# Shaping a minibinder against an archaeal PEBP-family protein

A tryptophan on a β-strand is the landmark of this site on an archaeal phosphatidylethanolamine-binding protein (PEBP) family member. The surrounding loops are rich in prolines, aromatics and charged residues. The binder was a 93-residue miniprotein that met this surface with two helices.

Target sequence: MRITSPEFEDGEKLPEKHGYPRENTSPELEIEGVPEKAESLVVIADDPDAVEPAGKIWVHWTMWNIPADADRIAEDEAPGIEGTTDFRKTGYNGPNPPDGEHTYYFRLYALDTELDLEEGASREELDEAMEGHIIEEAELTARCGRLS

Starting binder: QEEEEEEEDEEAREYAERQLERIQEFIASLIDLLAELLRQLQEAEEEEREAEQSGDDEGAEAAAERSSALRRWIRYLIAMLIDQLEYFIEAFV

Predicted starting complex, target first:
Amino acid sequence: MRITSPEFEDGEKLPEKHGYPRENTSPELEIEGVPEKAESLVVIADDPDAVEPAGKIWVHWTMWNIPADADRIAEDEAPGIEGTTDFRKTGYNGPNPPDGEHTYYFRLYALDTELDLEEGASREELDEAMEGHIIEEAELTARCGRLS
Amino acid sequence: QEEEEEEEDEEAREYAERQLERIQEFIASLIDLLAELLRQLQEAEEEEREAEQSGDDEGAEAAAERSSALRRWIRYLIAMLIDQLEYFIEAFV
Repeated sequence: MRITSPEFEDGEKLPEKHGYPRENTSPELEIEGVPEKAESLVVIADDPDAVEPAGKIWVHWTMWNIPADADRIAEDEAPGIEGTTDFRKTGYNGPNPPDGEHTYYFRLYALDTELDLEEGASREELDEAMEGHIIEEAELTARCGRLS
Repeated sequence: QEEEEEEEDEEAREYAERQLERIQEFIASLIDLLAELLRQLQEAEEEEREAEQSGDDEGAEAAAERSSALRRWIRYLIAMLIDQLEYFIEAFV
């Protein structure tokens, strides 16, 4: 299973439009090689480099119950149910790290079930619900420094 | 010709209004989150003092660690807020 974007290469710069001072839209994502037994997909965007400055992994986006036959998530679209991020809002909020360049992870999970979670569930509730249901994982990374 | 120019001007105005609204909402959400974390910090500091007065060394240490983590989180959010306010001033003021 793979997650890619037509907007940036894995490990390269995230286009500025996807940062919170700009248009603040989720990037277009492409999905390939989903296992046949998958019932749903999950996307999580987070920032482990925030552990040092902020004391926690910063969650930028969570979305579950994405159709298992999805091969694309368009820019600024949410084909699944969105959770609450560390900005206390549901849906995508882009990066703008104040202390230097961070690496951001777009994590893809293929699940053997759909999840019974309400919109606005926390990252911790999502992780708990996924436990024991993950068939396969993939990740895409992007770099983002301070946007001026 | 005039209709085409007026349409383009309206689209640009609508885009700017959407950006302004999103920036304002983001600033408001950061302020609300900071207020909550400051309240939690006050609680953790009070818990530390109470544990110290009762001789609960483990409780005092746990509260001090929570206070330290909250201060890091608060500083990070303040840095974000300052950056966003500077951007807002440059772009819209």

All structures and changes in binding described here were predicted by computation, and none was checked by experiment.

In the starting model, binder helix 2 covered that tryptophan, target W58, while helix 1 ran past target Y20, F87, R88 and K89. Each variant was compared with the parent sequence, meaning the best design up to that point.

## S29D

S29D was predicted to boost binding greatly. The helix 1 serine had simply rested against target K89. Aspartate kept that contact, added a salt bridge to the lysine and hydrogen-bonded to target Y20. Placing a negative charge beside a lysine probably explained much of the gain, although contacts also shifted elsewhere, with binder Q40 now hydrogen-bonding to target R88. This variant became the parent sequence.

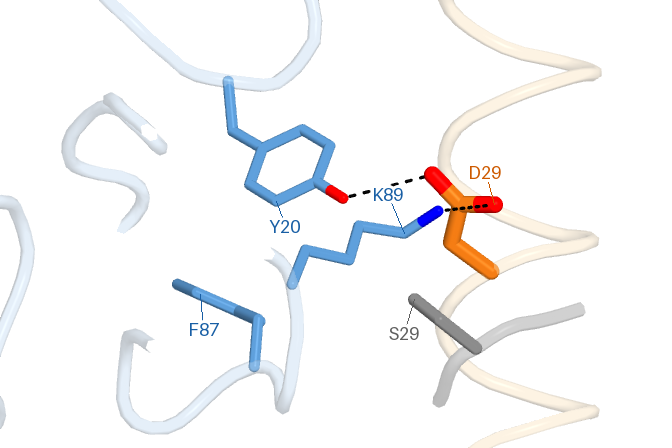
S29D with target Y20, F87 and K89, showing the old side chain in gray, the new one in orange and target residues in blue. Each close-up shows one of several predicted models, with close polar atoms joined by dashes; the text goes by what most predictions agree on, which may be fewer bonds.

## D29E and L33M

Together, D29E and L33M underperformed badly in silico. Glutamate preserved the bonds to target Y20 and K89, and methionine lay against target F87 and R88 as leucine had. Binder Q40 and Q84 lost hydrogen bonds, but the contacts did not clearly explain so large a drop. D29 and L33 were retained.

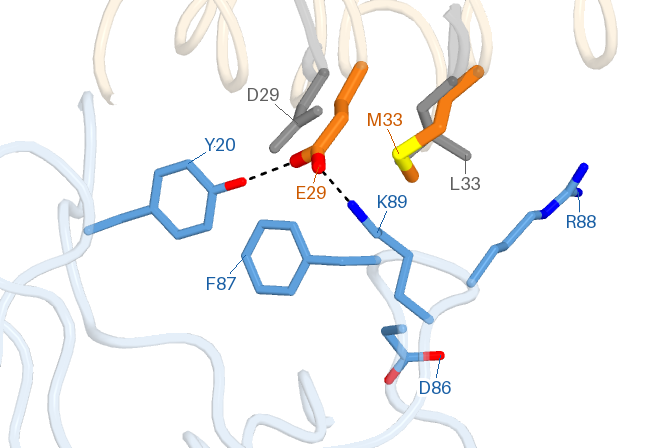
D29E and L33M beside target Y20, D86, F87, R88 and K89.

## E5G and W73S

The variant with E5G and W73S was expected to be a stronger binder. Position 5 had no lasting target contact either way. On helix 2, tryptophan had leaned on target K56, W58 and D86. Serine still touched W58 and gained hydrogen bonding to the backbone of target A54, including a main-chain link. A small residue may have let the helix settle against that loop, though neither substitution was tested alone. Both entered the parent sequence.

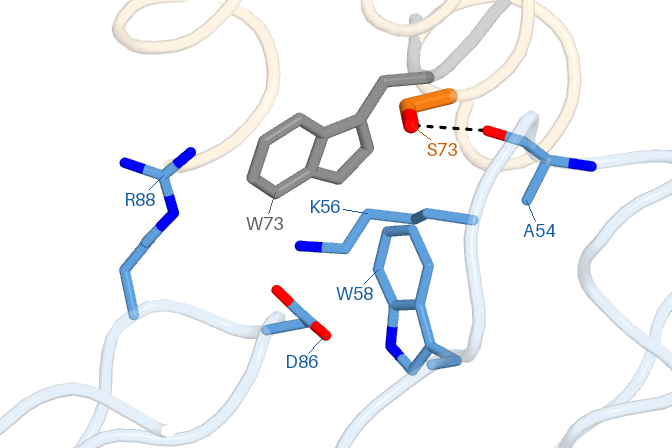
W73S among target A54, K56, W58, D86 and R88.

## R22Q and D29N

Combining R22Q with D29N was predicted to diminish binding sharply. Binder R22, on helix 1, had lain against the target's own R22 and E23, whereas the glutamine residue bonded to target Y20 through its backbone. Asparagine at 29 hydrogen-bonded to the backbone of target F87 but gave up the Y20 bond and the K89 salt bridge. Losing the charge was a plausible cost, though R22Q may have contributed. Neither was kept.

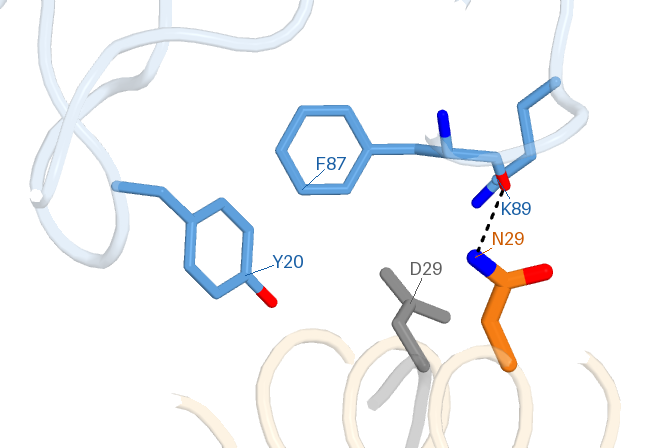
D29N near target Y20, F87 and K89.

## R22K and M80I

R22K with M80I gave what was expected to be a much weaker binder. Lysine preserved the charge but found no stable partner. On helix 2, methionine had reached target F87, N96 and P98, while the shorter, branched isoleucine touched W58 instead. The binder shifted, and its F26 left target Y20, P21 and N96. Either substitution could have caused this, and both were discarded.

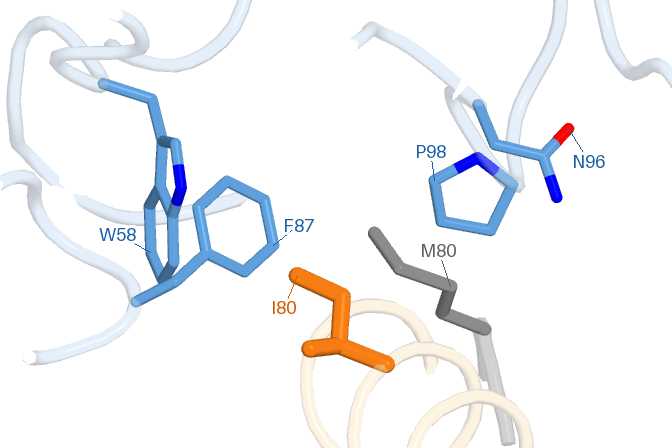
M80I with target W58, F87, N96 and P98.

## F26Q

F26Q left predicted binding essentially unchanged. The helix 1 phenylalanine had packed against target Y20, P21 and N96, and glutamine concentrated on Y20, adding hydrogen bonds. Polar contacts may have offset the lost ring. Binder D29 also lost its bond to Y20, hinting that this bond was dispensable. The parent sequence kept F26.

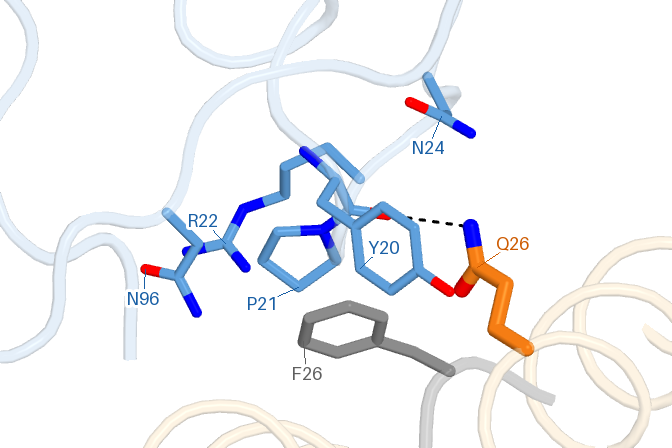
F26Q alongside target Y20, P21, R22, N24 and N96.

## Y87T

Y87T performed about as well as the parent sequence in silico. The helix 2 tyrosine had rested on target S148, the last residue of the chain, which threonine only grazed. That peripheral contact apparently mattered little, and Y87 stayed.

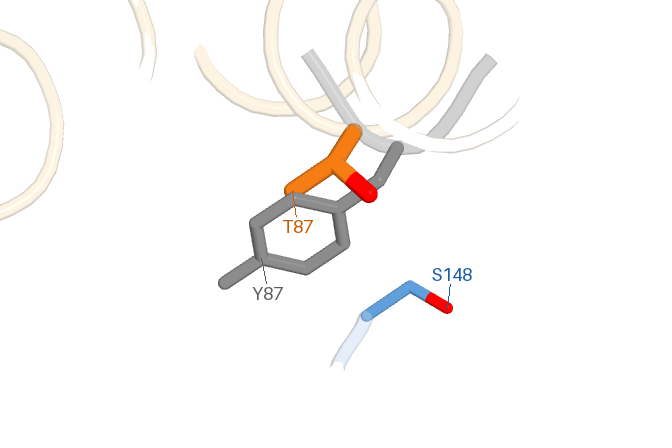
Y87T next to target S148.

## Y76R and D83Y

The pairing of Y76R and D83Y was predicted to diminish binding severely. Binder Y76, on helix 2, had nestled among target P53, A54, W58, P98 and H102, surroundings well suited to an aromatic ring. Binder D83 had formed a salt bridge with target R146. The variant removed both ring and charge, could not be placed reliably on the target, and was dropped.

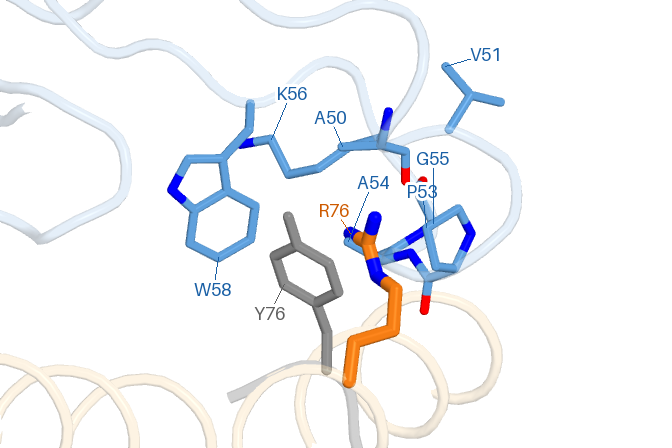
Y76R with target A50, V51, P53, A54, G55, K56 and W58, with the variant overlaid on the parent's pose.

## Y76R and Y87W

With Y76R and Y87W, the design fell far below the parent sequence in silico. No trustworthy pose emerged, even with D83 intact. Since position 87 had tolerated threonine, suspicion fell on putting a flexible, charged arginine among the target's rings, although a bulky tryptophan near target S148 could also have hurt. Neither was adopted.

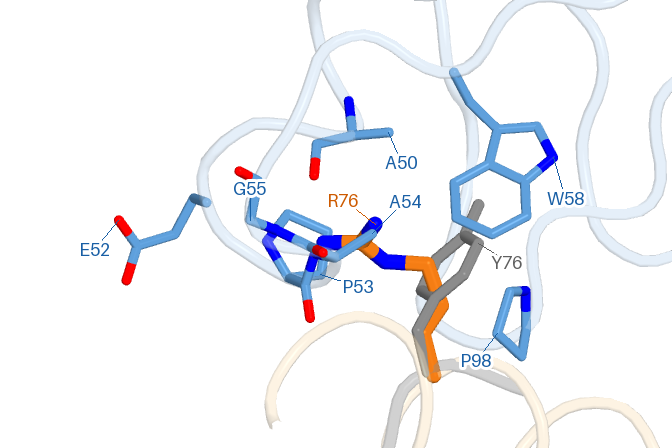
Y76R superimposed on the parent's pose, near target A50, E52, P53, A54, G55, W58 and P98.

## D29Y and A79E

D29Y plus A79E was expected to make a far weaker binder. Tyrosine could not supply the salt bridge to target K89, and glutamate put a long, charged side chain where a helix 2 alanine had touched target P98. The binding mode was too uncertain to separate these effects, so the parent sequence stood.

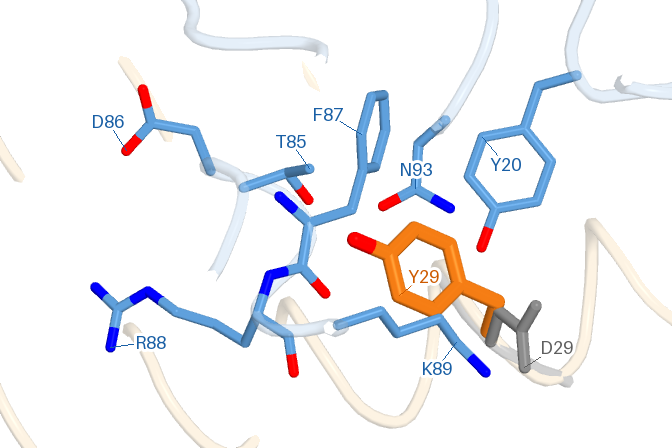
D29Y by target Y20, T85, D86, F87, R88, K89 and N93, with the variant placed in the parent's pose.

## A69Y and S73F

A69Y and S73F jointly underperformed by a wide margin in silico. Binder A69, on helix 2, had only brushed target A54 and G55. Both new rings leaned on target K56, and phenylalanine also touched W58. Position 73 lost its hydrogen bonding to target A54, and binder R72 lost contact with that residue too. As with the original W73, bulk may have held the helix off the loop. The small residues were retained.

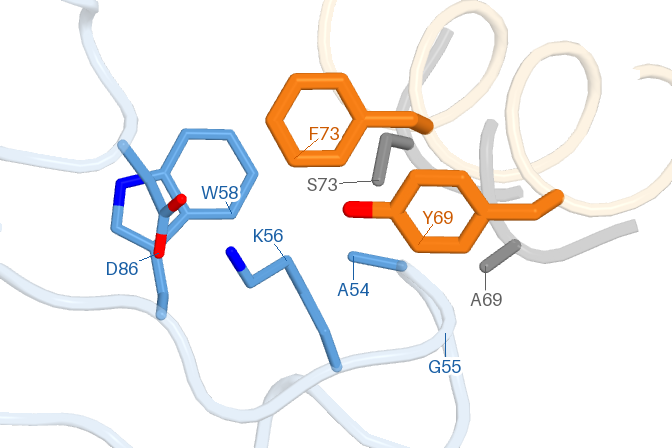
A69Y and S73F facing target A54, G55, K56, W58 and D86.

## R22S

On its own, R22S was predicted to diminish binding. The contacts with target R22 and E23 disappeared, and the binder took a different pose in which serine hydrogen-bonded to the backbone of target R88. Arginine's long reach may have helped set the orientation, consistent with the glutamine and lysine variants. Binder R22 was kept.

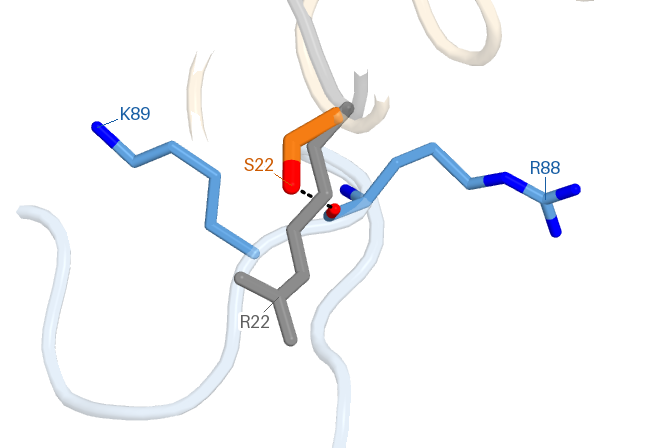
R22S near target R88 and K89, with the parent binder overlaid on the new pose.

## L33F and Y76R

The L33F and Y76R variant was expected to be a much weaker binder. Phenylalanine enlarged the residue that had sat against target F87 and R88, but no dependable pose was available to judge its fit. Y76R had now given this result with different partners, making it the likely cause, though it was never tested alone. The variant was set aside.

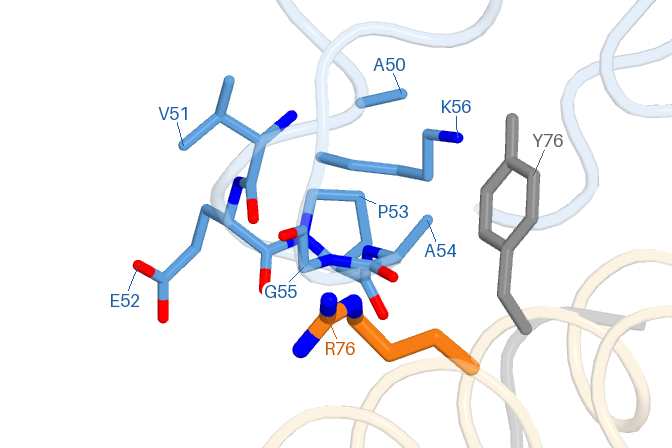
Y76R modelled in the parent's pose beside target A50, V51, E52, P53, A54, G55 and K56.

## L77M and D83E

Introducing L77M and D83E on helix 2 was predicted to diminish binding markedly. Methionine still touched target W58, and glutamate still paired with target R146. However, binder D29 lost its packing against target K89, and binder M80 left target F87. The longer side chains may have disturbed the fit, though the contacts explained the drop only partly. Neither was carried forward.

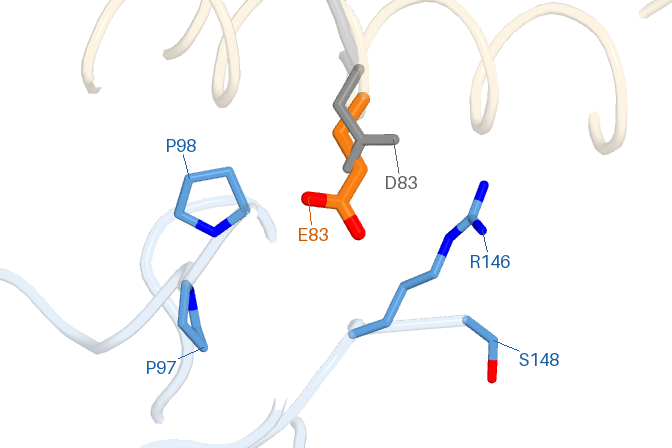
D83E with target P97, P98, R146 and S148.

## D29H and E36S

In silico, D29H with E36S underperformed heavily. The binder adopted another pose, with histidine at target P98, away from Y20 and K89. On helix 1, E36 had only skimmed target R88, and serine made no persistent contact. Removing acids that faced this basic loop probably cost the helix its anchoring. The parent sequence was unchanged.

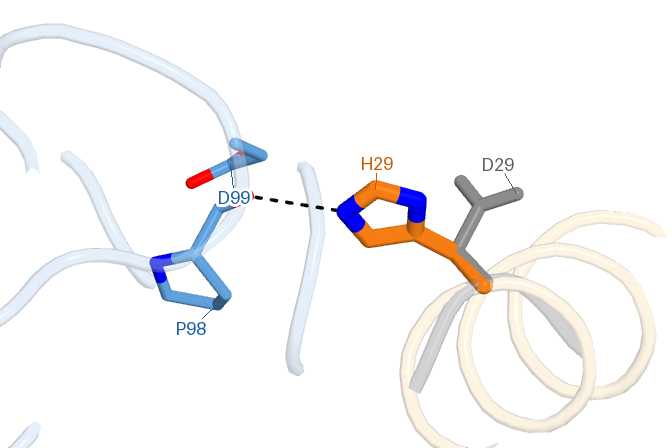
D29H at target P98 and D99, with the parent binder superimposed on the new pose.

## F26V and Q84H

F26V and Q84H together made little difference to predicted binding. Valine held on to target Y20 and P21 but no longer reached N96. Histidine, on helix 2, kept glutamine's contact with P21 and hydrogen-bonded to N96, possibly compensating. Binder D29 again lost its Y20 bond without an overall penalty. The pair was not kept.

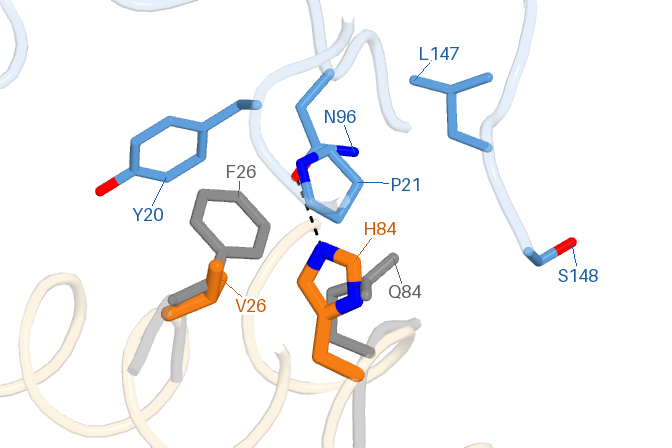
F26V and Q84H around target Y20, P21, N96, L147 and S148.

## Q40E and R72K

The variant carrying Q40E and R72K outperformed the parent sequence in silico. On helix 1, glutamate turned a hydrogen bond with target R88 into a salt bridge, and binder E36, a turn away, paired with that arginine too. On helix 2, lysine touched target A54 and G55 just as arginine had. Better charge pairing was the likelier explanation, but the substitutions were not separated. Both were kept.

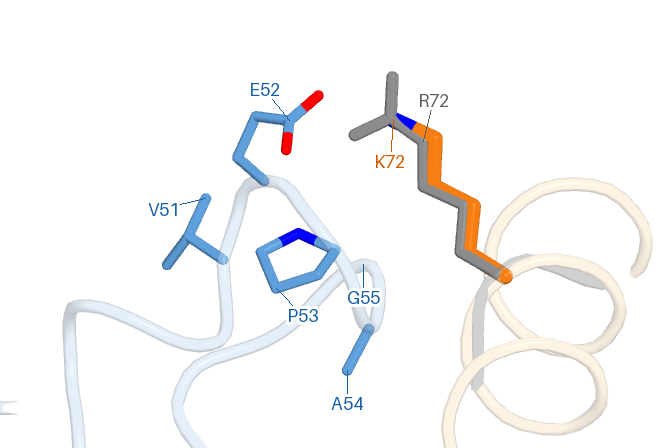
R72K beside target V51, E52, P53, A54 and G55.

## The resulting design

The best design combined E5G, S29D, Q40E, R72K and W73S. It was expected to be a much stronger binder than the starting sequence, and its interface was modelled with confidence.

Final binder: QEEEGEEEDEEAREYAERQLERIQEFIADLIDLLAELLRELQEAEEEEREAEQSGDDEGAEAAAERSSALRKSIRYLIAMLIDQLEYFIEAFV

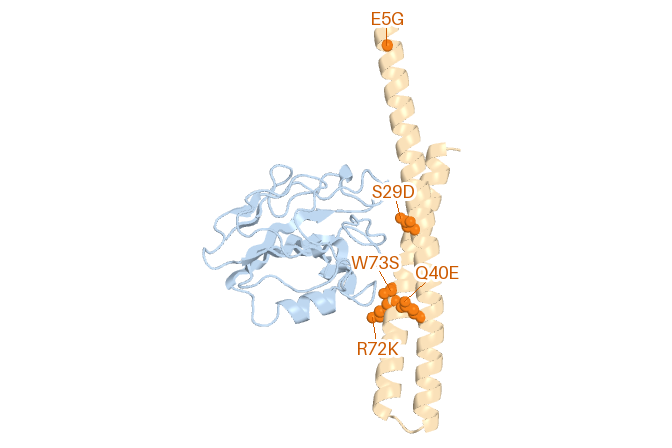
The final complex, with the target in pale blue, the binder in pale orange and side chains that differ from the start as orange spheres.

## What this target wants from a binder

On helix 1, the predictions favored acids facing the target's basic loop. Aspartate at binder position 29, opposite target K89, had the clearest support, with glutamates at 36 and 40 serving target R88. They also favored keeping binder R22 against target R22 and E23, and binder L33 against target F87.

On helix 2, they favored aromatic Y76 among target P53, W58, P98 and H102, supported by nonpolar L77, A79 and M80. Small residues at 69 and 73 appeared to suit the target A54 loop, and aspartate at 83 paired with target R146. Much of this evidence came from paired substitutions, so individual preferences remained inferences.

Binder positions 26 and 87, and perhaps 84, had room for variation. The predictions argued against arginine at 76, bulky rings at 69 and 73, and replacing binder R22 or D29. Even conservative pairs that preserved a salt bridge fared poorly in the models, suggesting that side-chain length and shape mattered alongside charge.